# Side-chain replacements in a minibinder against an ABM domain-containing protein

A phenylalanine on one of the target's strands lay in the middle of this site, with binder side chains gathered around its ring. The target was an ABM domain-containing protein from Actinomycetes, and the binder was a helical miniprotein of 91 residues. All structures and binding outcomes here were predicted by a model, and none was measured in an experiment.

Target sequence: MFALVVKFHLIDANKAEAFDRLVAETVQAIRDHEPGTLVYATHAVEGEPLSRVFYEVYRDRAAFDEHERQPHTRRFLDRRGEFIESFRVEFLAPAAAKGLSA

Starting binder: QGPEVNVRALRKKSDAERRQLVADILDDAQRNLSDDMAERFDLAYHVRFIASMNPLFAEALYHLAEAITDDEDPGLRERHFEAVKRALDAQ

Co-folded model of the target and the binder:
């Protein structure tokens, strides 16, 4: 498996709302077109109204590369910079799980 | 741990500063590309973010990001480096 976490800090409440709408469209396209994307879960952060955490799991590196090449992914990548103050990404090594293959 | 990326600072850059940033990234990758795949993924993710904010070089930078993590075809990686270099020279 190939996994990552991204934490976004959004510019303000209006930008966060627009970001969430773009994300909802993107997740629907992922659901419809990406069988190799095993988890794409977005989260609000309690106590941090301008933060979002994305948890992403792909079958393998090739599935991640395929996700990155999708038109809906390219649109998201092209647009997200308008909404984001900063971000951090962590690439993950699976250790133990329930709900995913270990 | 991956570094925090300051998008506000990137947004404030002039076109000339953005062009120089792309040139600096290309130069560093050509000379100092890590053998550590975790470092390559961090770099590739950062390059994709730069591509998303830089429409003149976006396609070349997206291809470069993919090539940075592709260990099976070094010749392809070098061709993508040269394509970015040509795009910089044309602009």

That phenylalanine, target F87, met binder V5 and V7 near the N-terminus and binder Y45 and F49 on helix 3. Each mutant was compared with the parent sequence, meaning the best design up to that point, and only a predicted gain was carried forward.

## V7I

Computed binding went down with V7I. In helix 1 of the parent sequence, V7 rested against target I84, E85, S86 and F87 and shared a backbone hydrogen bond with E85. Isoleucine adds only one carbon, yet the mutant could not be placed reliably on the target, which suggested little spare room here.

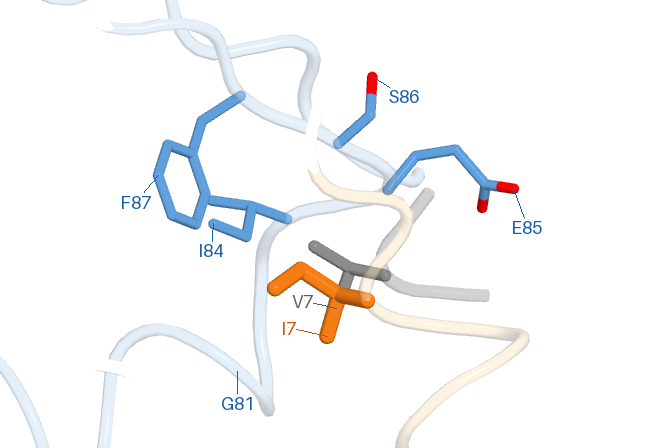
Binder V7I near target G81, I84, E85, S86 and F87, with the old side chain in gray, the new one in orange and target residues in blue. Each close-up shows one of several predicted models, with close polar atoms joined by dashes; only those that persist from model to model count as bonds in the text.

## R8N

R8N left computed binding about the same. Binder R8, in helix 1, lay against target E85 and formed both a salt bridge and a backbone hydrogen bond with it. Asparagine kept only the backbone bond, while binder T69 gained a hydrogen bond to target R61. Either the salt bridge added little or the new contact offset its loss.

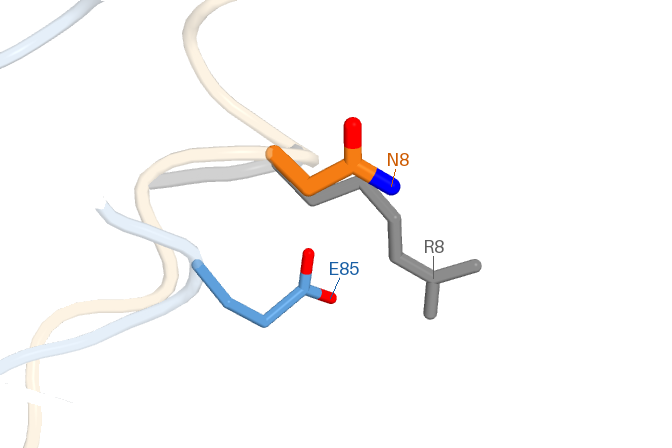
Binder R8N beside target E85.

## V7M

V7M brought a predicted loss. Valine's fit against target I84 through F87 gave way to an uncertain binding arrangement. Methionine is flexible and isoleucine is branched, but both are larger than valine, so bulk was the likeliest shared problem. V7 stayed.

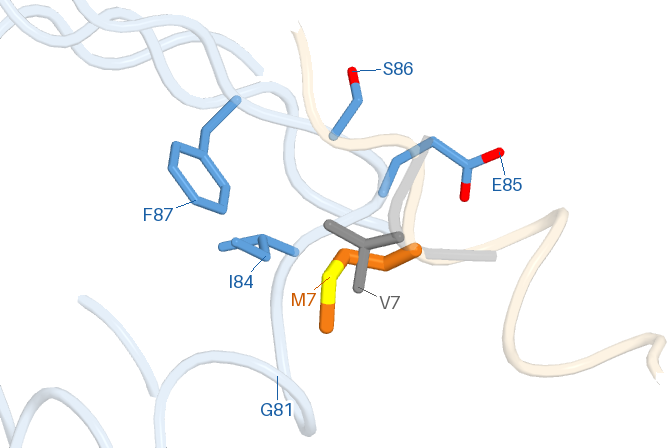
Binder V7M with target G81 and I84 through F87.

## M37Y

With M37Y, computed binding was essentially unchanged. The methionine, on binder helix 3, had only grazed target R61, whereas tyrosine lay against that arginine and hydrogen-bonded to it. A fuller contact did not amount to a better design, and the replacement was not kept.

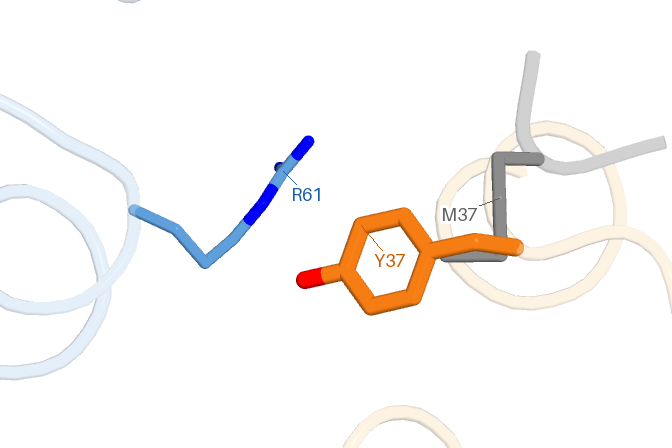
Binder M37Y next to target R61.

## F49M/S52N

The double replacement F49M/S52N lowered computed binding. On binder helix 3, F49 had covered target R80, G81 and F87, while S52 touched target L77 and hydrogen-bonded to its backbone. The mutant had no dependable placement. Losing the flat ring or enlarging the serine could each have spoiled the fit, but their effects could not be separated.

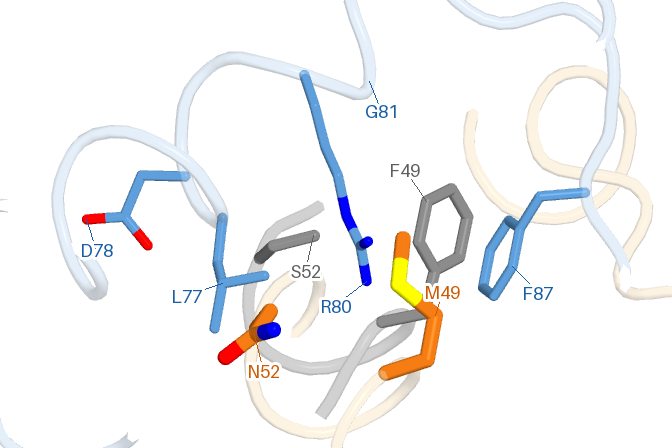
Binder F49M/S52N with target L77, D78, R80, G81 and F87.

## E59Q

E59Q made no appreciable difference to predicted binding. Neither glutamate nor glutamine at this position on binder helix 4 held a lasting contact with the target, so removing the charge apparently left the interface undisturbed.

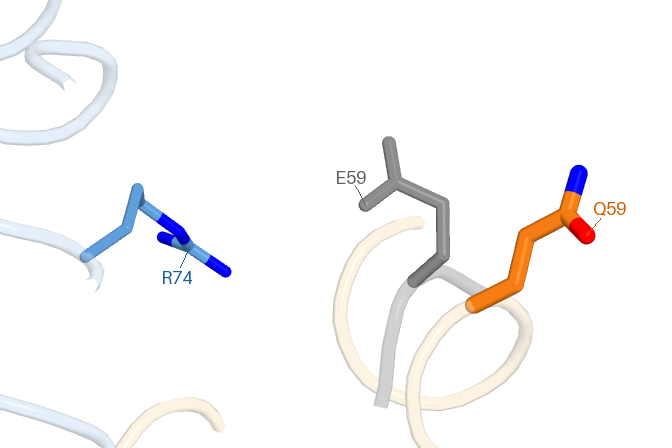
Binder E59Q shown with target R74.

## R48P

A predicted loss followed R48P. Binder R48 had formed a salt bridge with target E68, and the proline mutant could not be positioned with confidence. Proline lacks the backbone NH that a helix needs for its hydrogen bonds, so distortion of helix 3 may have mattered more than the missing charge.

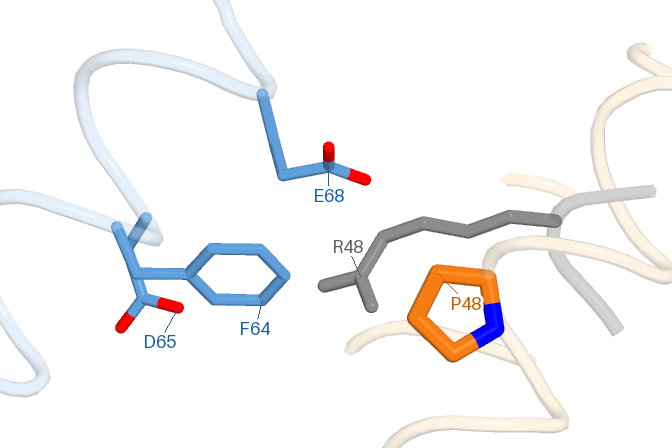
Binder R48P near target F64, D65 and E68.

## V5L/V7T

Computed binding held roughly level with V5L/V7T. In the binder's opening loop, L5 preserved valine's packing and backbone hydrogen bond with target F87. T7 retained its contacts with target E85 and traded the rest of its packing for hydrogen bonds to the backbone of I84 and E85. Elsewhere, binder Q1 left target E90, binder R8 lost its backbone bond to E85, and binder T69 gained a bond to target R61.

Threonine is about the size of valine, which fitted the idea of a size limit at position 7. Neither replacement was adopted.

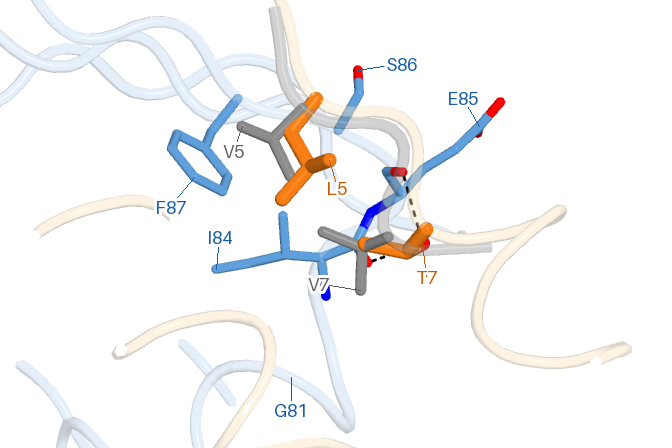
Binder V5L/V7T alongside target G81 and I84 through F87.

## A38L

A38L produced a predicted gain. Alanine, on binder helix 3, had made no consistent contact, while the longer leucine just reached target F91. Extending a nonpolar side chain toward an aromatic ring plausibly widened the hydrophobic interface, although so light a touch was only a partial explanation. L38 entered the parent sequence.

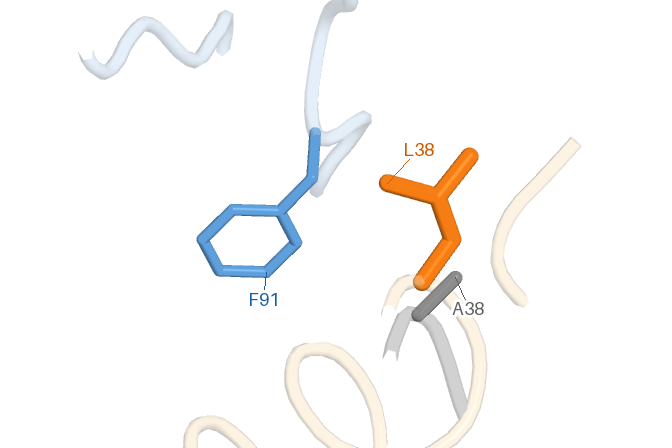
Binder A38L next to target F91.

## Y62E

Computed binding went up with Y62E. The tyrosine on binder helix 4 had leaned on target R74, and glutamate formed a salt bridge with it instead. An opposite charge seemed to suit that arginine better than a ring did. Binder V7 also lost a contact with target G81. E62 was carried forward with L38.

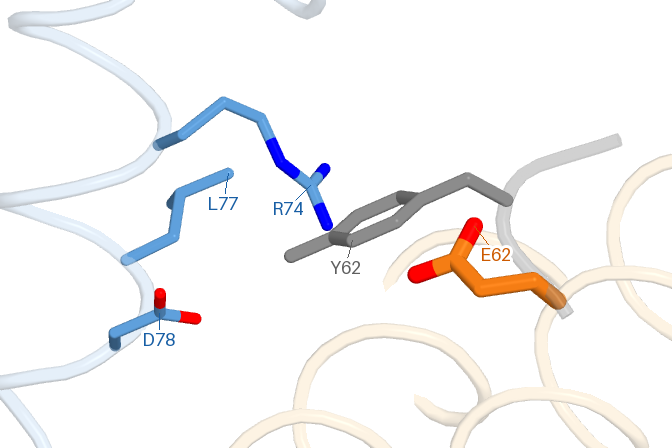
Binder Y62E with target R74, L77 and D78.

## H46N

H46N gave a large predicted gain. Both histidine and asparagine, on binder helix 3, sat against target F87, and the neighbouring binder Y45 lost its packing with target L4 and R80. These contacts did not explain the size of the effect, though the smaller side chain may have let the helix settle more comfortably over F87. N46 joined the parent sequence.

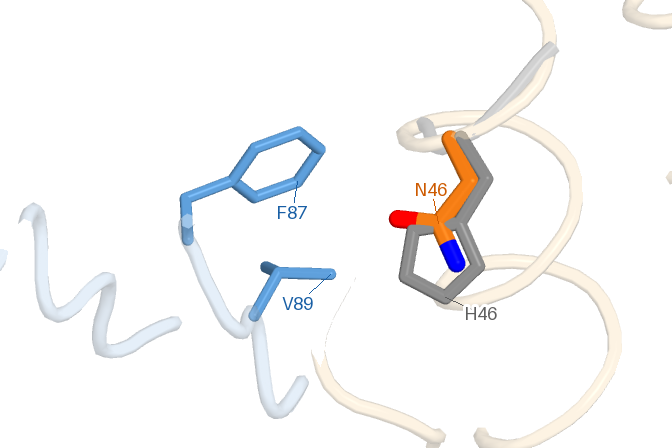
Binder H46N beside target F87 and V89.

## D42N/F49N

Computed binding fell sharply with D42N/F49N. On binder helix 3, D42 had hydrogen-bonded to the backbone of target F91, and F49 had nestled against target R80, G81, I84 and F87. No trustworthy complex emerged for the mutant. A small polar amide is a poor substitute for a phenyl ring on such a surface, and both mutants lacking F49 fared worse. Each carried another replacement, however, so the case for F49 remained an inference.

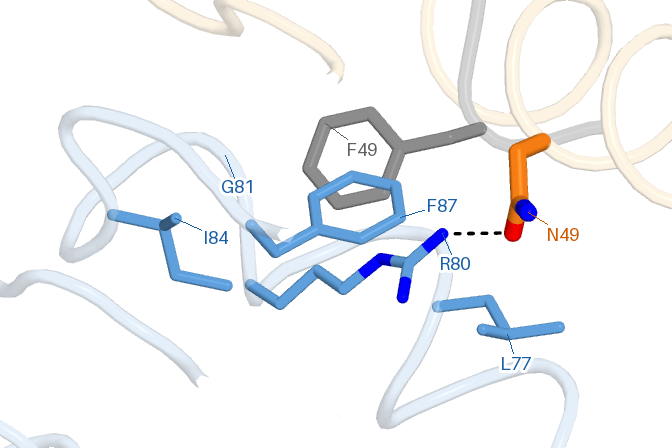
Binder F49N among target L77, R80, G81, I84 and F87.

## L38M

L38M was about neutral for predicted binding. By this stage binder L38 lay against target F91 and L92, and methionine did likewise, suggesting that either nonpolar side chain could serve. Binder Y45 regained its packing with target R80, while binder S52 lost its hydrogen bond to the backbone of target L77. Leucine was retained.

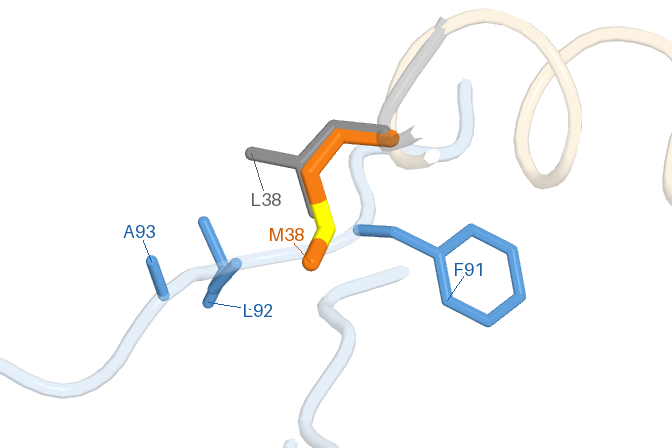
Binder L38M with target F91, L92 and A93.

## D70E

The replacement D70E raised computed binding. Neither acid in this binder loop engaged the target steadily, but the adjacent binder D71 gained a salt bridge with target R61. The benefit may have been indirect, with the longer side chain shifting the loop so that its neighbour could pair. E70 was kept.

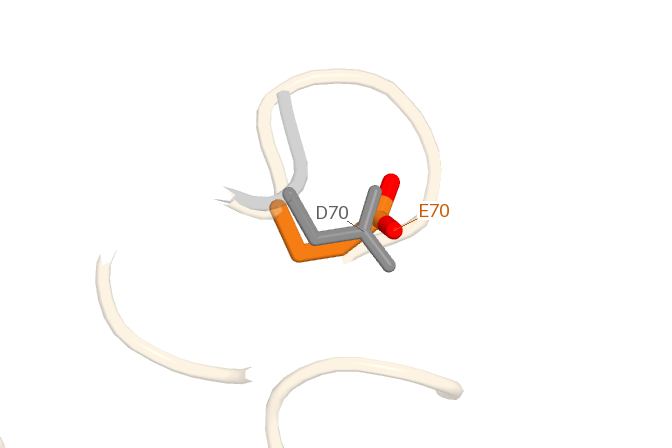
Binder D70E, with no target residue close enough to draw.

## K12E

Predicted binding hardly moved with K12E. This position on binder helix 1 had no stable target contact before or after, which probably explained why even a charge reversal was tolerated. The parent sequence kept its lysine.

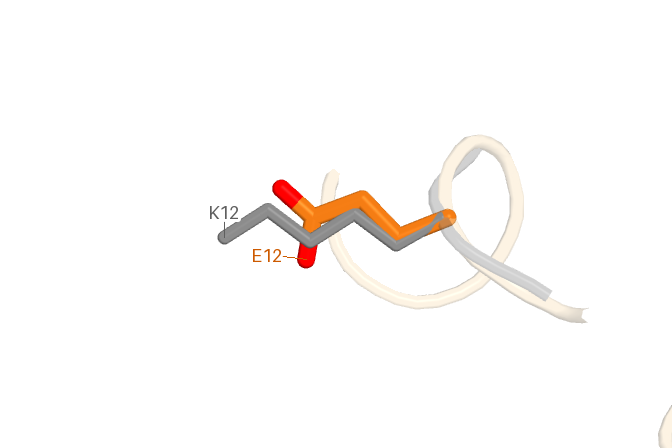
Binder K12E, with no target residue within drawing range.

## R18I/V84A

R18I/V84A yielded a predicted gain. Binder positions 18, on helix 2, and 84, on helix 5, made no sustained contact with the target in either form, so the interface offered no explanation. An effect on the binder's own fold was possible, and neither replacement could be credited alone. Both were carried forward.

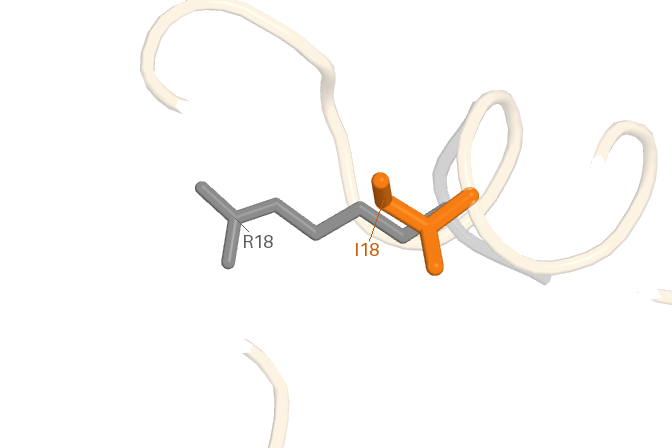
Binder R18I, with no target residue near enough to show.

## R8A

After R8A, computed binding stayed about where it was. Alanine gave up the binder arginine's packing and salt bridge with target E85 but preserved the backbone hydrogen bond. Together with R8N, this suggested that the side chain was dispensable, as can happen when water competes with a surface salt bridge. R8 remained.

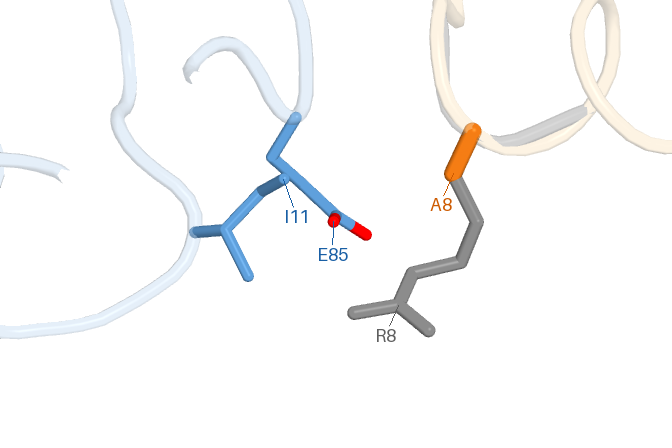
Binder R8A with target I11 and E85.

## The final design

The best design combined R18I/A38L/H46N/Y62E/D70E/V84A. It showed a large predicted gain over the starting binder, and its interface was modelled with confidence.

Final binder: QGPEVNVRALRKKSDAEIRQLVADILDDAQRNLSDDMLERFDLAYNVRFIASMNPLFAEALEHLAEAITEDEDPGLRERHFEAAKRALDAQ

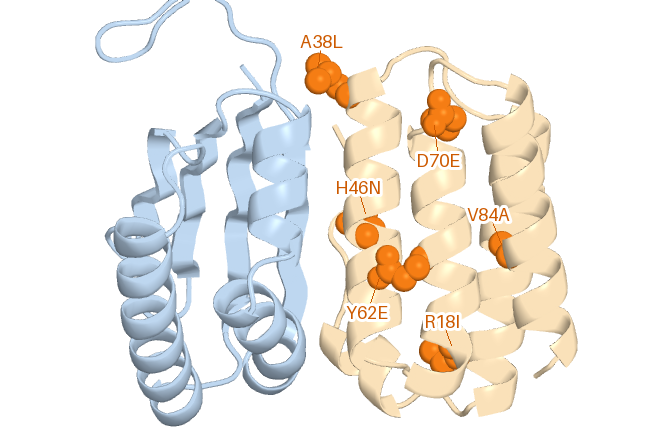
The whole final complex, with the target in pale blue, the binder in pale orange and side chains that differ from the start as orange spheres.

## What this target wants from a binder

The predictions favored a binder that followed the target strand from E85 to F91 using both backbone hydrogen bonds and nonpolar packing. Near the binder's N-terminus, V5 paired with the backbone of target F87, and V7 and R8 with that of E85. Binder E4 bonded to target S86, and binder R11 to the backbone of target G81 and I84. Position 7 appeared to need a side chain of about valine's size, whereas position 8 was permissive.

Binder helix 3 supplied the aromatic surface: F41 against target F2, R61 and F91, Y45 against F87, V89 and F91, and F49 against R80, I84 and F87. F41 and Y45 were never varied, so their roles rested on contacts alone. The clearest preference was for asparagine over histidine at binder position 46. Leucine or methionine suited position 38, and binder D42 supplied a hydrogen bond to the backbone of target F91.

Around that core, the predictions favored acidic binder residues near target arginines. The salt bridge from binder D71 to target R61 persisted in the final complex, although the one from binder E62 to target R74 was no longer among its steady contacts. The changes to avoid, on these predictions, were extra bulk at position 7, proline within helix 3, and combinations that removed the ring of F49.